Target, a guanylate kinase from Bilateria (possibly a single domain of the protein): MRESATGAVMAGPRPVVLSGPSGAGKSTLLKMLMKEFNGLFGFSVSHTTRKPRPGEVNGKDYHYVSREVMQAGISNGEFIEHAEFSGNLYGTSKAAVQEVQARNLICILDIEMQGVKSIKKTDLNPIYISIQPPSMDILEKRLRDRKTESEESLQKRLRAASVDLEISKEPGLFDVVIVNDNLDDAYRELKGALIEEIQTVQGSTKA

Starting binder, a nanobody (VHH) of 113 residues: QVQLQESGGGLVQAGGSLRLSCAASGNIPSNGFMGWYRQAPGKEREFVAAIIGDGDTYYADSVKGRFTISRDNAKNTVYLQMNSLKPEDTAVYYCASSLLIYWGQGTQVTVSS

Computed backbone of the complex, before any changes:
Amino acid sequence: MRESATGAVMAGPRPVVLSGPSGAGKSTLLKMLMKEFNGLFGFSVSHTTRKPRPGEVNGKDYHYVSREVMQAGISNGEFIEHAEFSGNLYGTSKAAVQEVQARNLICILDIEMQGVKSIKKTDLNPIYISIQPPSMDILEKRLRDRKTESEESLQKRLRAASVDLEISKEPGLFDVVIVNDNLDDAYRELKGALIEEIQTVQGSTKA
Amino acid sequence: QVQLQESGGGLVQAGGSLRLSCAASGNIPSNGFMGWYRQAPGKEREFVAAIIGDGDTYYADSVKGRFTISRDNAKNTVYLQMNSLKPEDTAVYYCASSLLIYWGQGTQVTVSS
């Protein structure tokens, strides 16, 4: 069996990169999508250098690796994005996304903006979707109404969101930019951006 | 999709040697991660050795100098040469690929004193 033929045919559905600032409504929209199209979506399992906590299952919660192995994987270009948090490395490997695709599932990648540009350099060929608030004023109101963080934290979040918004306007970066003013309208746009891929996966499972 | 098949395990006396093999099929890049892990009864699965890239190798401290990992890309096979075996090396040895996404079913290694 030729690998190129099986790799191309068996690559599976295009992954979806879902990006946007905290407070733009990504989580809510994603929950609506997965509820309506139950069983068509999956998430890649991240790699981490931290040790498993009690009750965590390798291959389900994380792929647990040593720091040395993870750094080697980073250096060998096996991660599409990675970050350090509290002394541990975390990352999304290309192979983890491909594993979801091999199960005939649309892999959802909830990726911050810097990761979006990194993924563009890969051959994953995802659908790129940005979810944005209607304005920075509205985002600020939404975040303040939560009453969950200090003013310092809020301002840091707003600065990051402002940069995210400006970058999202870059021509060719995203296939679709969805402004989440009305939730139902934003959901309709999200569904519309994915409907061809959803129908392709549904057709494969029916056949 | 990747499938891994280990072989070469068995019973050996302390101080002896074994060579494990892991044949891989499916979509594995020739320079990708391949590694060996082991699990003794009642213990967590632990890292043993890995090979990645142009032959960069990594070893757990407990096996350095005694174990050697190598790869034959033409056969899509990774090997673990285990020398100077000790009773504490007794475990089921698992082959892993793609940064631990895919695993074999394991091969038993038993080192008698």

The site is mostly helical, taking in target residues E68, V69, M70, A72, G73 and N76 in one stretch and A95, A96 and E99 in another. Strand residue S93 and loop residues H47, H63, V65, E78 and F79 complete it. Numbering runs sequentially along each chain and follows no antibody scheme. All structures and binding outcomes here are computed predictions, and none is a measurement.

In the starting model, CDR1 residues N31 and F33 form backbone hydrogen bonds to target N76 and E78 respectively, while I52 and Y58 of CDR2 lie against target A72. CDR3 residues L99 to Y102 cover the target from around H47 and F79 across to E99. Each variant is built on and compared with the reference, meaning the best design so far, which is initially the starting binder.

Replacing Y with L at position 102 makes predicted binding weaker. In the reference this CDR3 tyrosine rests against target E99, and with leucine the binder cannot be placed with confidence. A broad ring may cover the glutamate side chain better than a branched aliphatic group does.

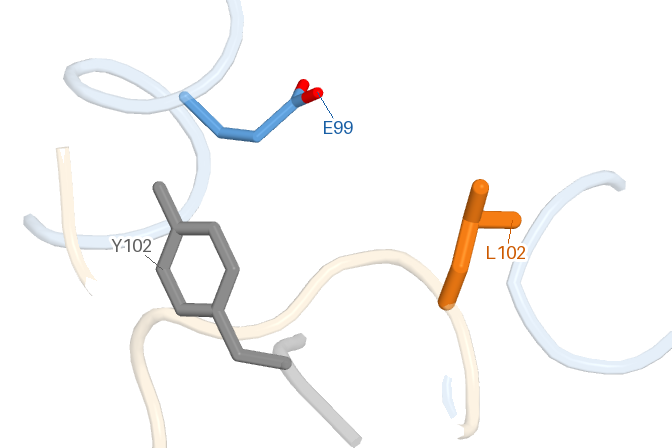
Y to L at position 102 beside target E99, overlaid on the reference pose, with the old side chain gray, the new one orange and target residues blue. These views use one predicted model apiece and draw its polar contacts as dashes; the description keeps to bonds found in a majority of the models.

L to H at position 99 is predicted to be damaging. L99, in CDR3, sits among target H47, G73, E78 and F79 and has a backbone hydrogen bond to H47. The histidine variant has no reliable pose, which suggests that this pocket is poorly suited to a polar ring.

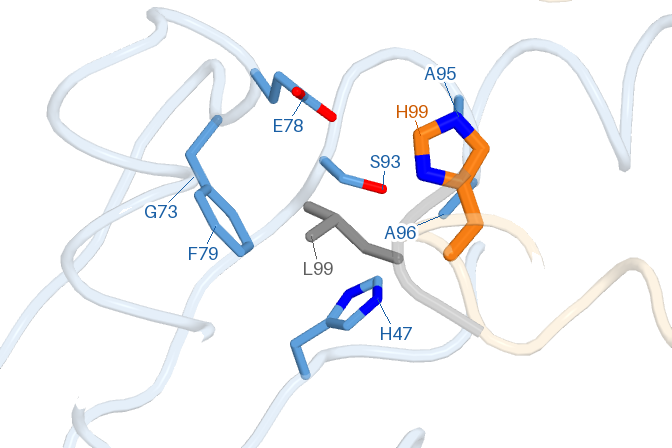
L to H at position 99, overlaid on the reference pose, with target H47, G73, E78 and F79.

With Y to D at position 58, the modelled interaction gets weaker. The CDR2 tyrosine lies on target A72, whereas the variant's placement is uncertain. Aspartate offers little surface to an alanine, and its charge may be repelled by nearby target E68.

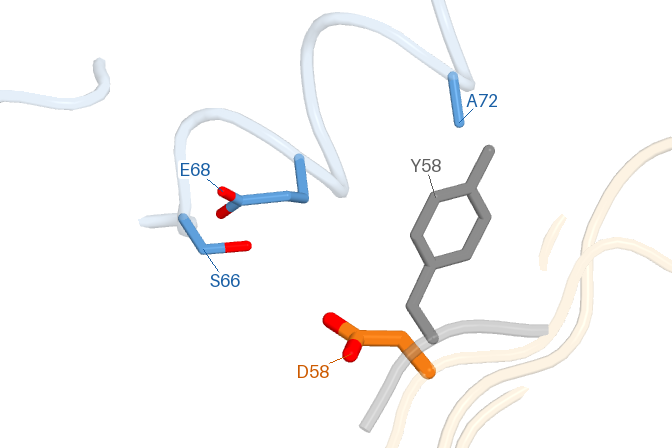
Y to D at position 58, with target S66, E68 and A72.

L to N at position 99 lowers predicted affinity. Leucine's fit against target H47 and F79 gives way to a complex too uncertain to interpret. Asparagine is close to leucine in size, so its polarity is the likelier problem.

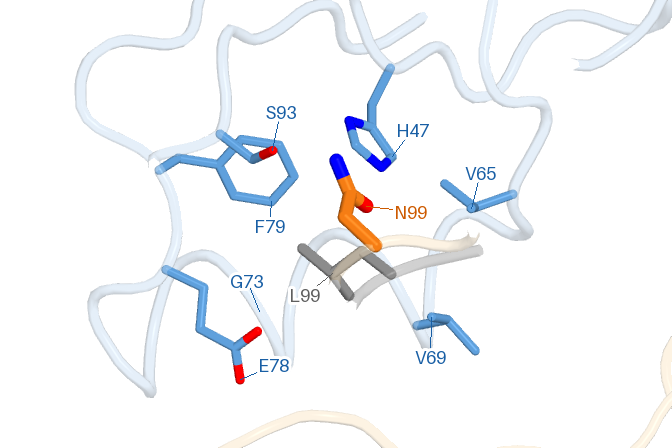
L to N at position 99, overlaid on the reference pose, among target H47, V69, E78 and F79.

For N to Y at position 31, predicted binding is weaker. The CDR1 asparagine has a backbone hydrogen bond to target N76, and no dependable pose emerges with tyrosine. A backbone bond needs no particular side chain, so the larger residue may act by disturbing the loop.

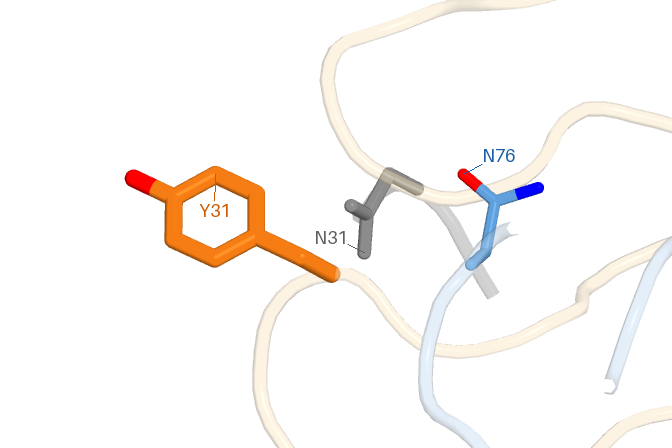
N to Y at position 31, beside target N76.

Changing L to Y at position 99 weakens the modelled interaction. Leucine's contacts with target H47, G73, E78 and F79 have no trustworthy counterpart in the variant. Tyrosine adds both bulk and a hydroxyl, and this comparison alone cannot separate their effects.

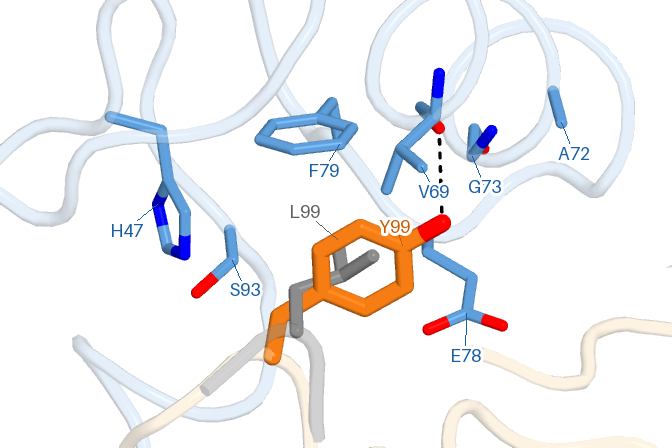
L to Y at position 99, with target H47, V69, G73, E78 and F79.

I to T at position 101 is predicted to be advantageous, and the variant becomes the reference. In CDR3, isoleucine touches target H47, H63, A95, A96 and E99, of which threonine keeps only A95 and E99. Meanwhile binder Y58 reaches target E68, and binder L100 reaches target H63. A smaller, more polar residue may suit the neighbouring glutamate and let the binder settle differently.

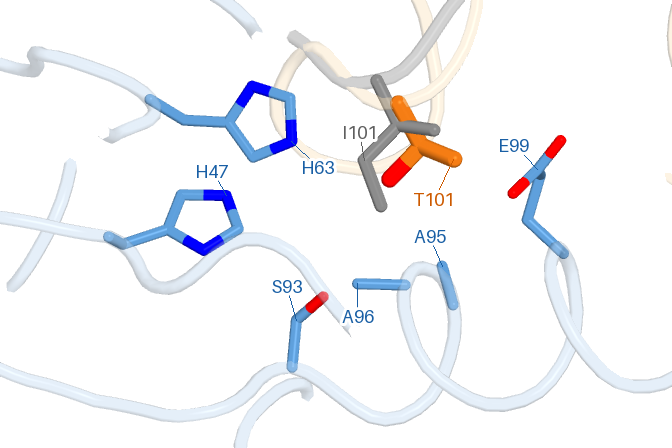
I to T at position 101, with target H47, H63, A95, A96 and E99.

With S to G at position 98, predicted affinity is higher, so the replacement is carried forward. This CDR3 serine only grazes target A95, and glycine is similarly marginal at S93 and A95. Binder I52 also loses a contact with target E78. The contacts do not explain the gain, though glycine may ease the loop's backbone geometry.

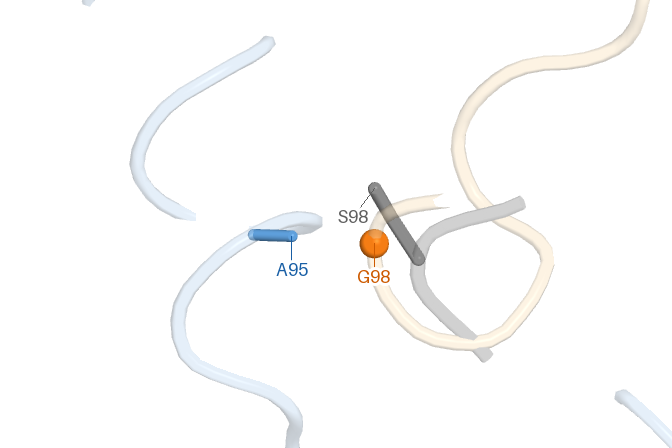
S to G at position 98, near target A95.

L to V at position 99 makes predicted binding much weaker. Valine retains the backbone hydrogen bond to target H47 and still meets H47 and E78, but it no longer reaches F79. It appears that a nonpolar side chain here must also be long enough to fill the pocket.

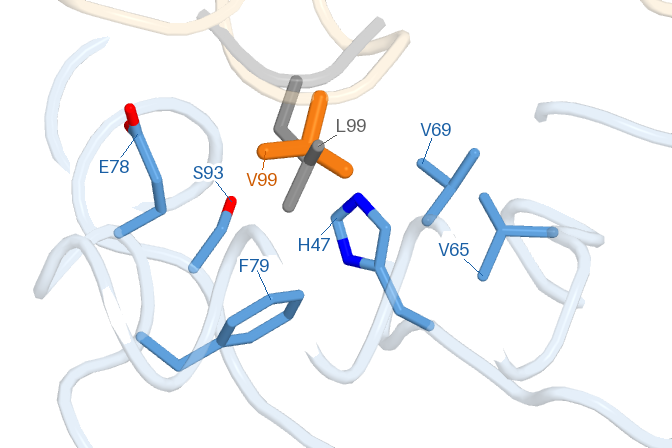
L to V at position 99, with target H47, E78 and F79.

After Y to F at position 58, the modelled interaction gets stronger, and this variant takes over as the reference. The ring stays against target E68 and A72 and adds V69, which binder I52 now touches too. Removing the hydroxyl plausibly lets CDR2 sit closer to this nonpolar patch, consistent with the poor result for aspartate.

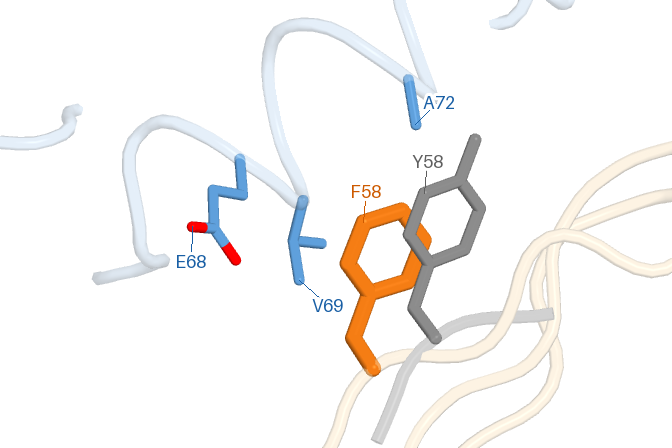
Y to F at position 58, with target E68, V69 and A72.

F to W at position 33 is predicted to be severely damaging. The CDR1 residue keeps its contact with target V69 and its backbone hydrogen bond to E78. Elsewhere, binder I52 and F58 both lose target V69, and binder L100 shifts from target H63 to V65. The larger ring may be wedging CDR2 away from the helix.

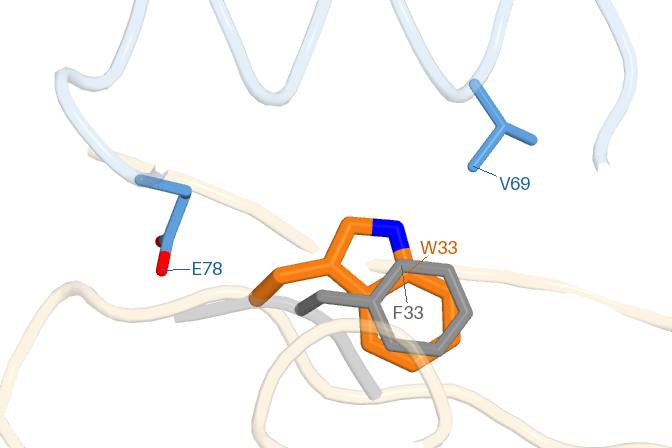
F to W at position 33, with target V69 and E78.

Replacing L with F at position 99 gives stronger predicted binding and a new reference. Phenylalanine preserves the backbone hydrogen bond to target H47 and the contacts with H47, E78 and F79, and it extends to V69, M70 and G73. The pocket seems to have room for a large ring, provided that ring is nonpolar.

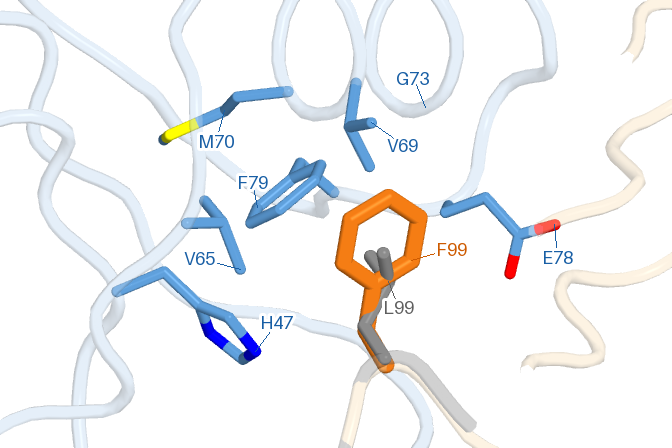
L to F at position 99, among target H47, V69, M70, G73, E78 and F79.

With G to P at position 53, predicted affinity is far lower. The CDR2 glycine merely brushes target N76, yet the proline variant cannot be positioned reliably. Proline restricts the backbone and may rule out a turn that glycine allows.

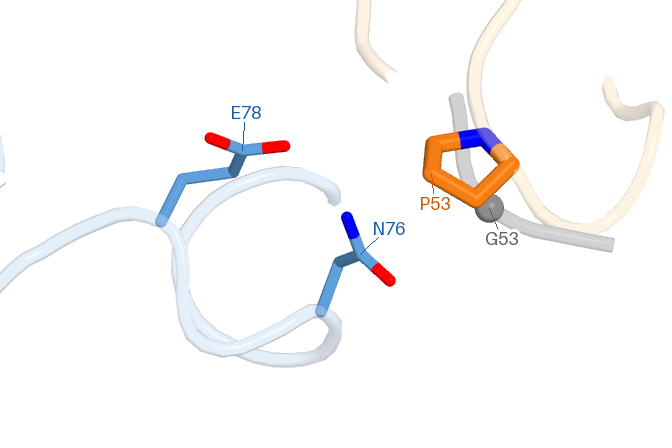
G to P at position 53, near target N76 and E78.

G to D at position 53 also weakens the modelled interaction greatly. Again the pose is uncertain, and glycine's faint contact with target N76 hardly accounts for so large a loss. Taken with proline, this suggests a need for glycine's flexibility or small size.

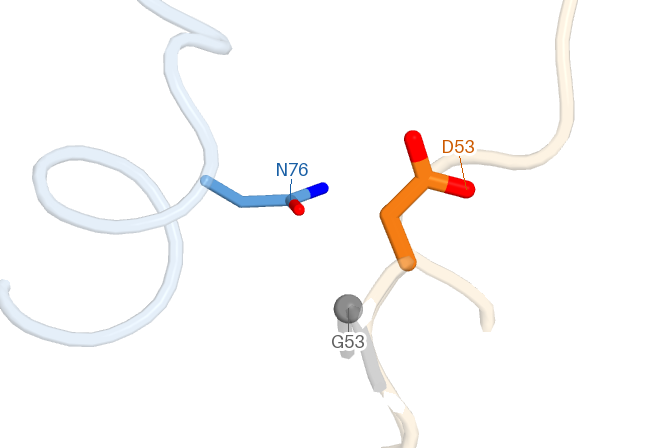
G to D at position 53, beside target N76.

For F to Y at position 99, predicted binding is weaker. Tyrosine keeps most of the ring's contacts and adds hydrogen bonds to the backbone of target V69 and G73, but it loses M70. The new bonds may not repay the cost of taking a hydroxyl out of water, which would also fit the earlier tyrosine variant.

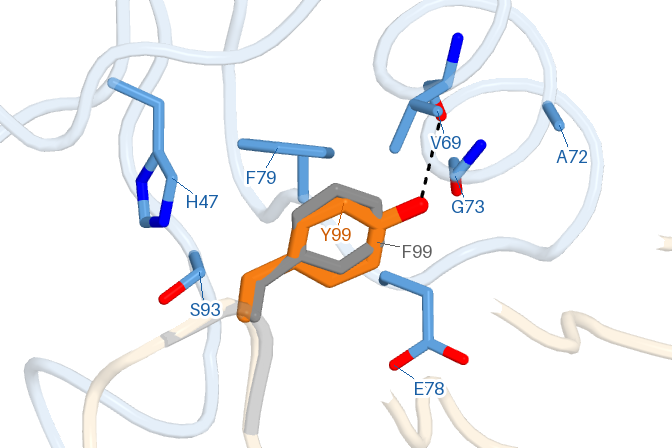
F to Y at position 99, with target H47, V69, G73, E78 and F79.

Y to D at position 102 is predicted to be highly damaging. The tyrosine leans on target E99, while the aspartate variant has no convincing placement. Like leucine, aspartate removes the ring, and it probably adds repulsion from the glutamate.

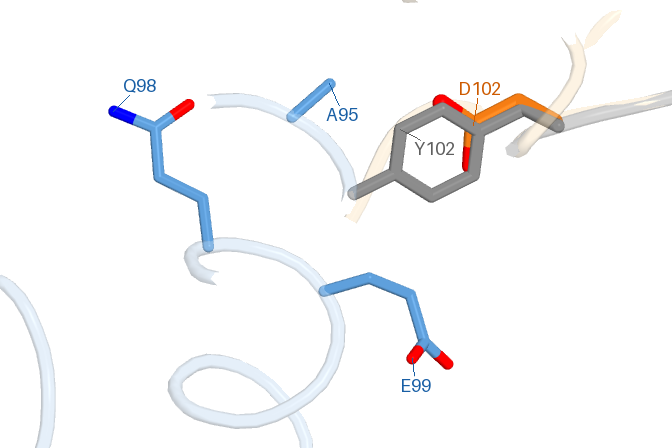
Y to D at position 102, overlaid on the reference pose, with target A95, Q98 and E99.

Changing G to F at position 98 lowers predicted affinity. Glycine only skims target S93 and A95, and phenylalanine makes fuller contact with A95. However, binder F33 loses its backbone hydrogen bond to target E78, and binder I52 loses target V69. Bulk here seems to displace the other loops, in line with the preference for glycine over serine.

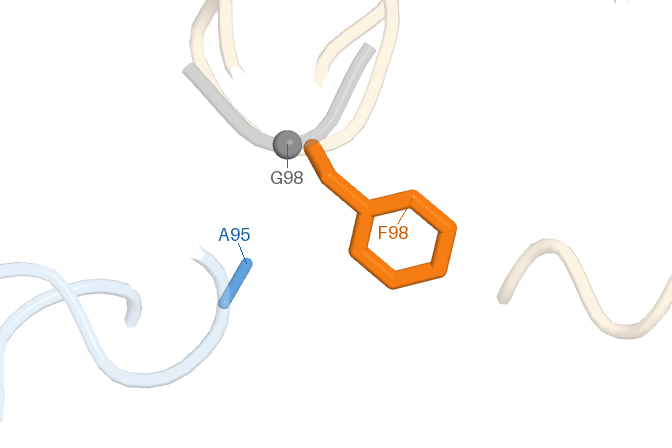
G to F at position 98, beside target A95.

The best design overall combines Y to F at position 58, S to G at position 98, L to F at position 99 and I to T at position 101. Its predicted binding is much stronger than that of the starting binder, and its interface is modelled with confidence.

Final sequence: QVQLQESGGGLVQAGGSLRLSCAASGNIPSNGFMGWYRQAPGKEREFVAAIIGDGDTFYADSVKGRFTISRDNAKNTVYLQMNSLKPEDTAVYYCASGFLTYWGQGTQVTVSS

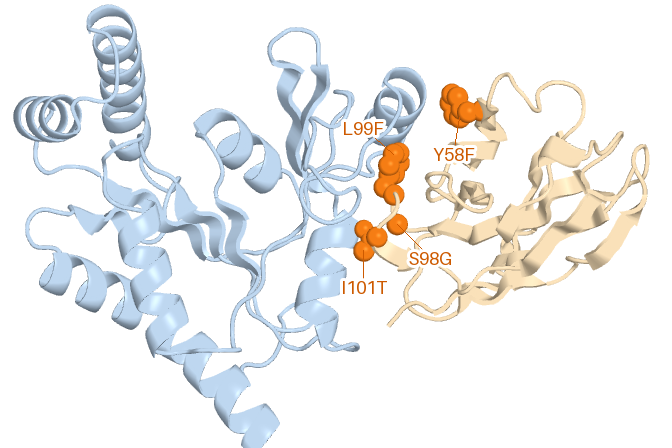
The whole final complex, with the target pale blue, the binder pale orange and the side chains that differ from the start as orange spheres.

Against this target, the predictions favor an interface centred on a large nonpolar ring at binder position 99, filling the pocket lined by target H47, V69, M70, G73, E78 and F79. Phenylalanine at position 58 works alongside I52 to cover the target helix around V69 and A72. Near target E99, the preferred residues are threonine at position 101 and tyrosine at position 102. Binder N31 and F33 supply backbone hydrogen bonds to target N76 and E78, and binder L100, which is never varied, rests on target H63.

The predictions also favor glycine at binder positions 53 and 98, although neither makes much contact. They argue against polar or shorter side chains at position 99, aspartate at positions 58 and 102 near the target's glutamates, loss of the ring at position 102, and added bulk at positions 31, 33 and 98.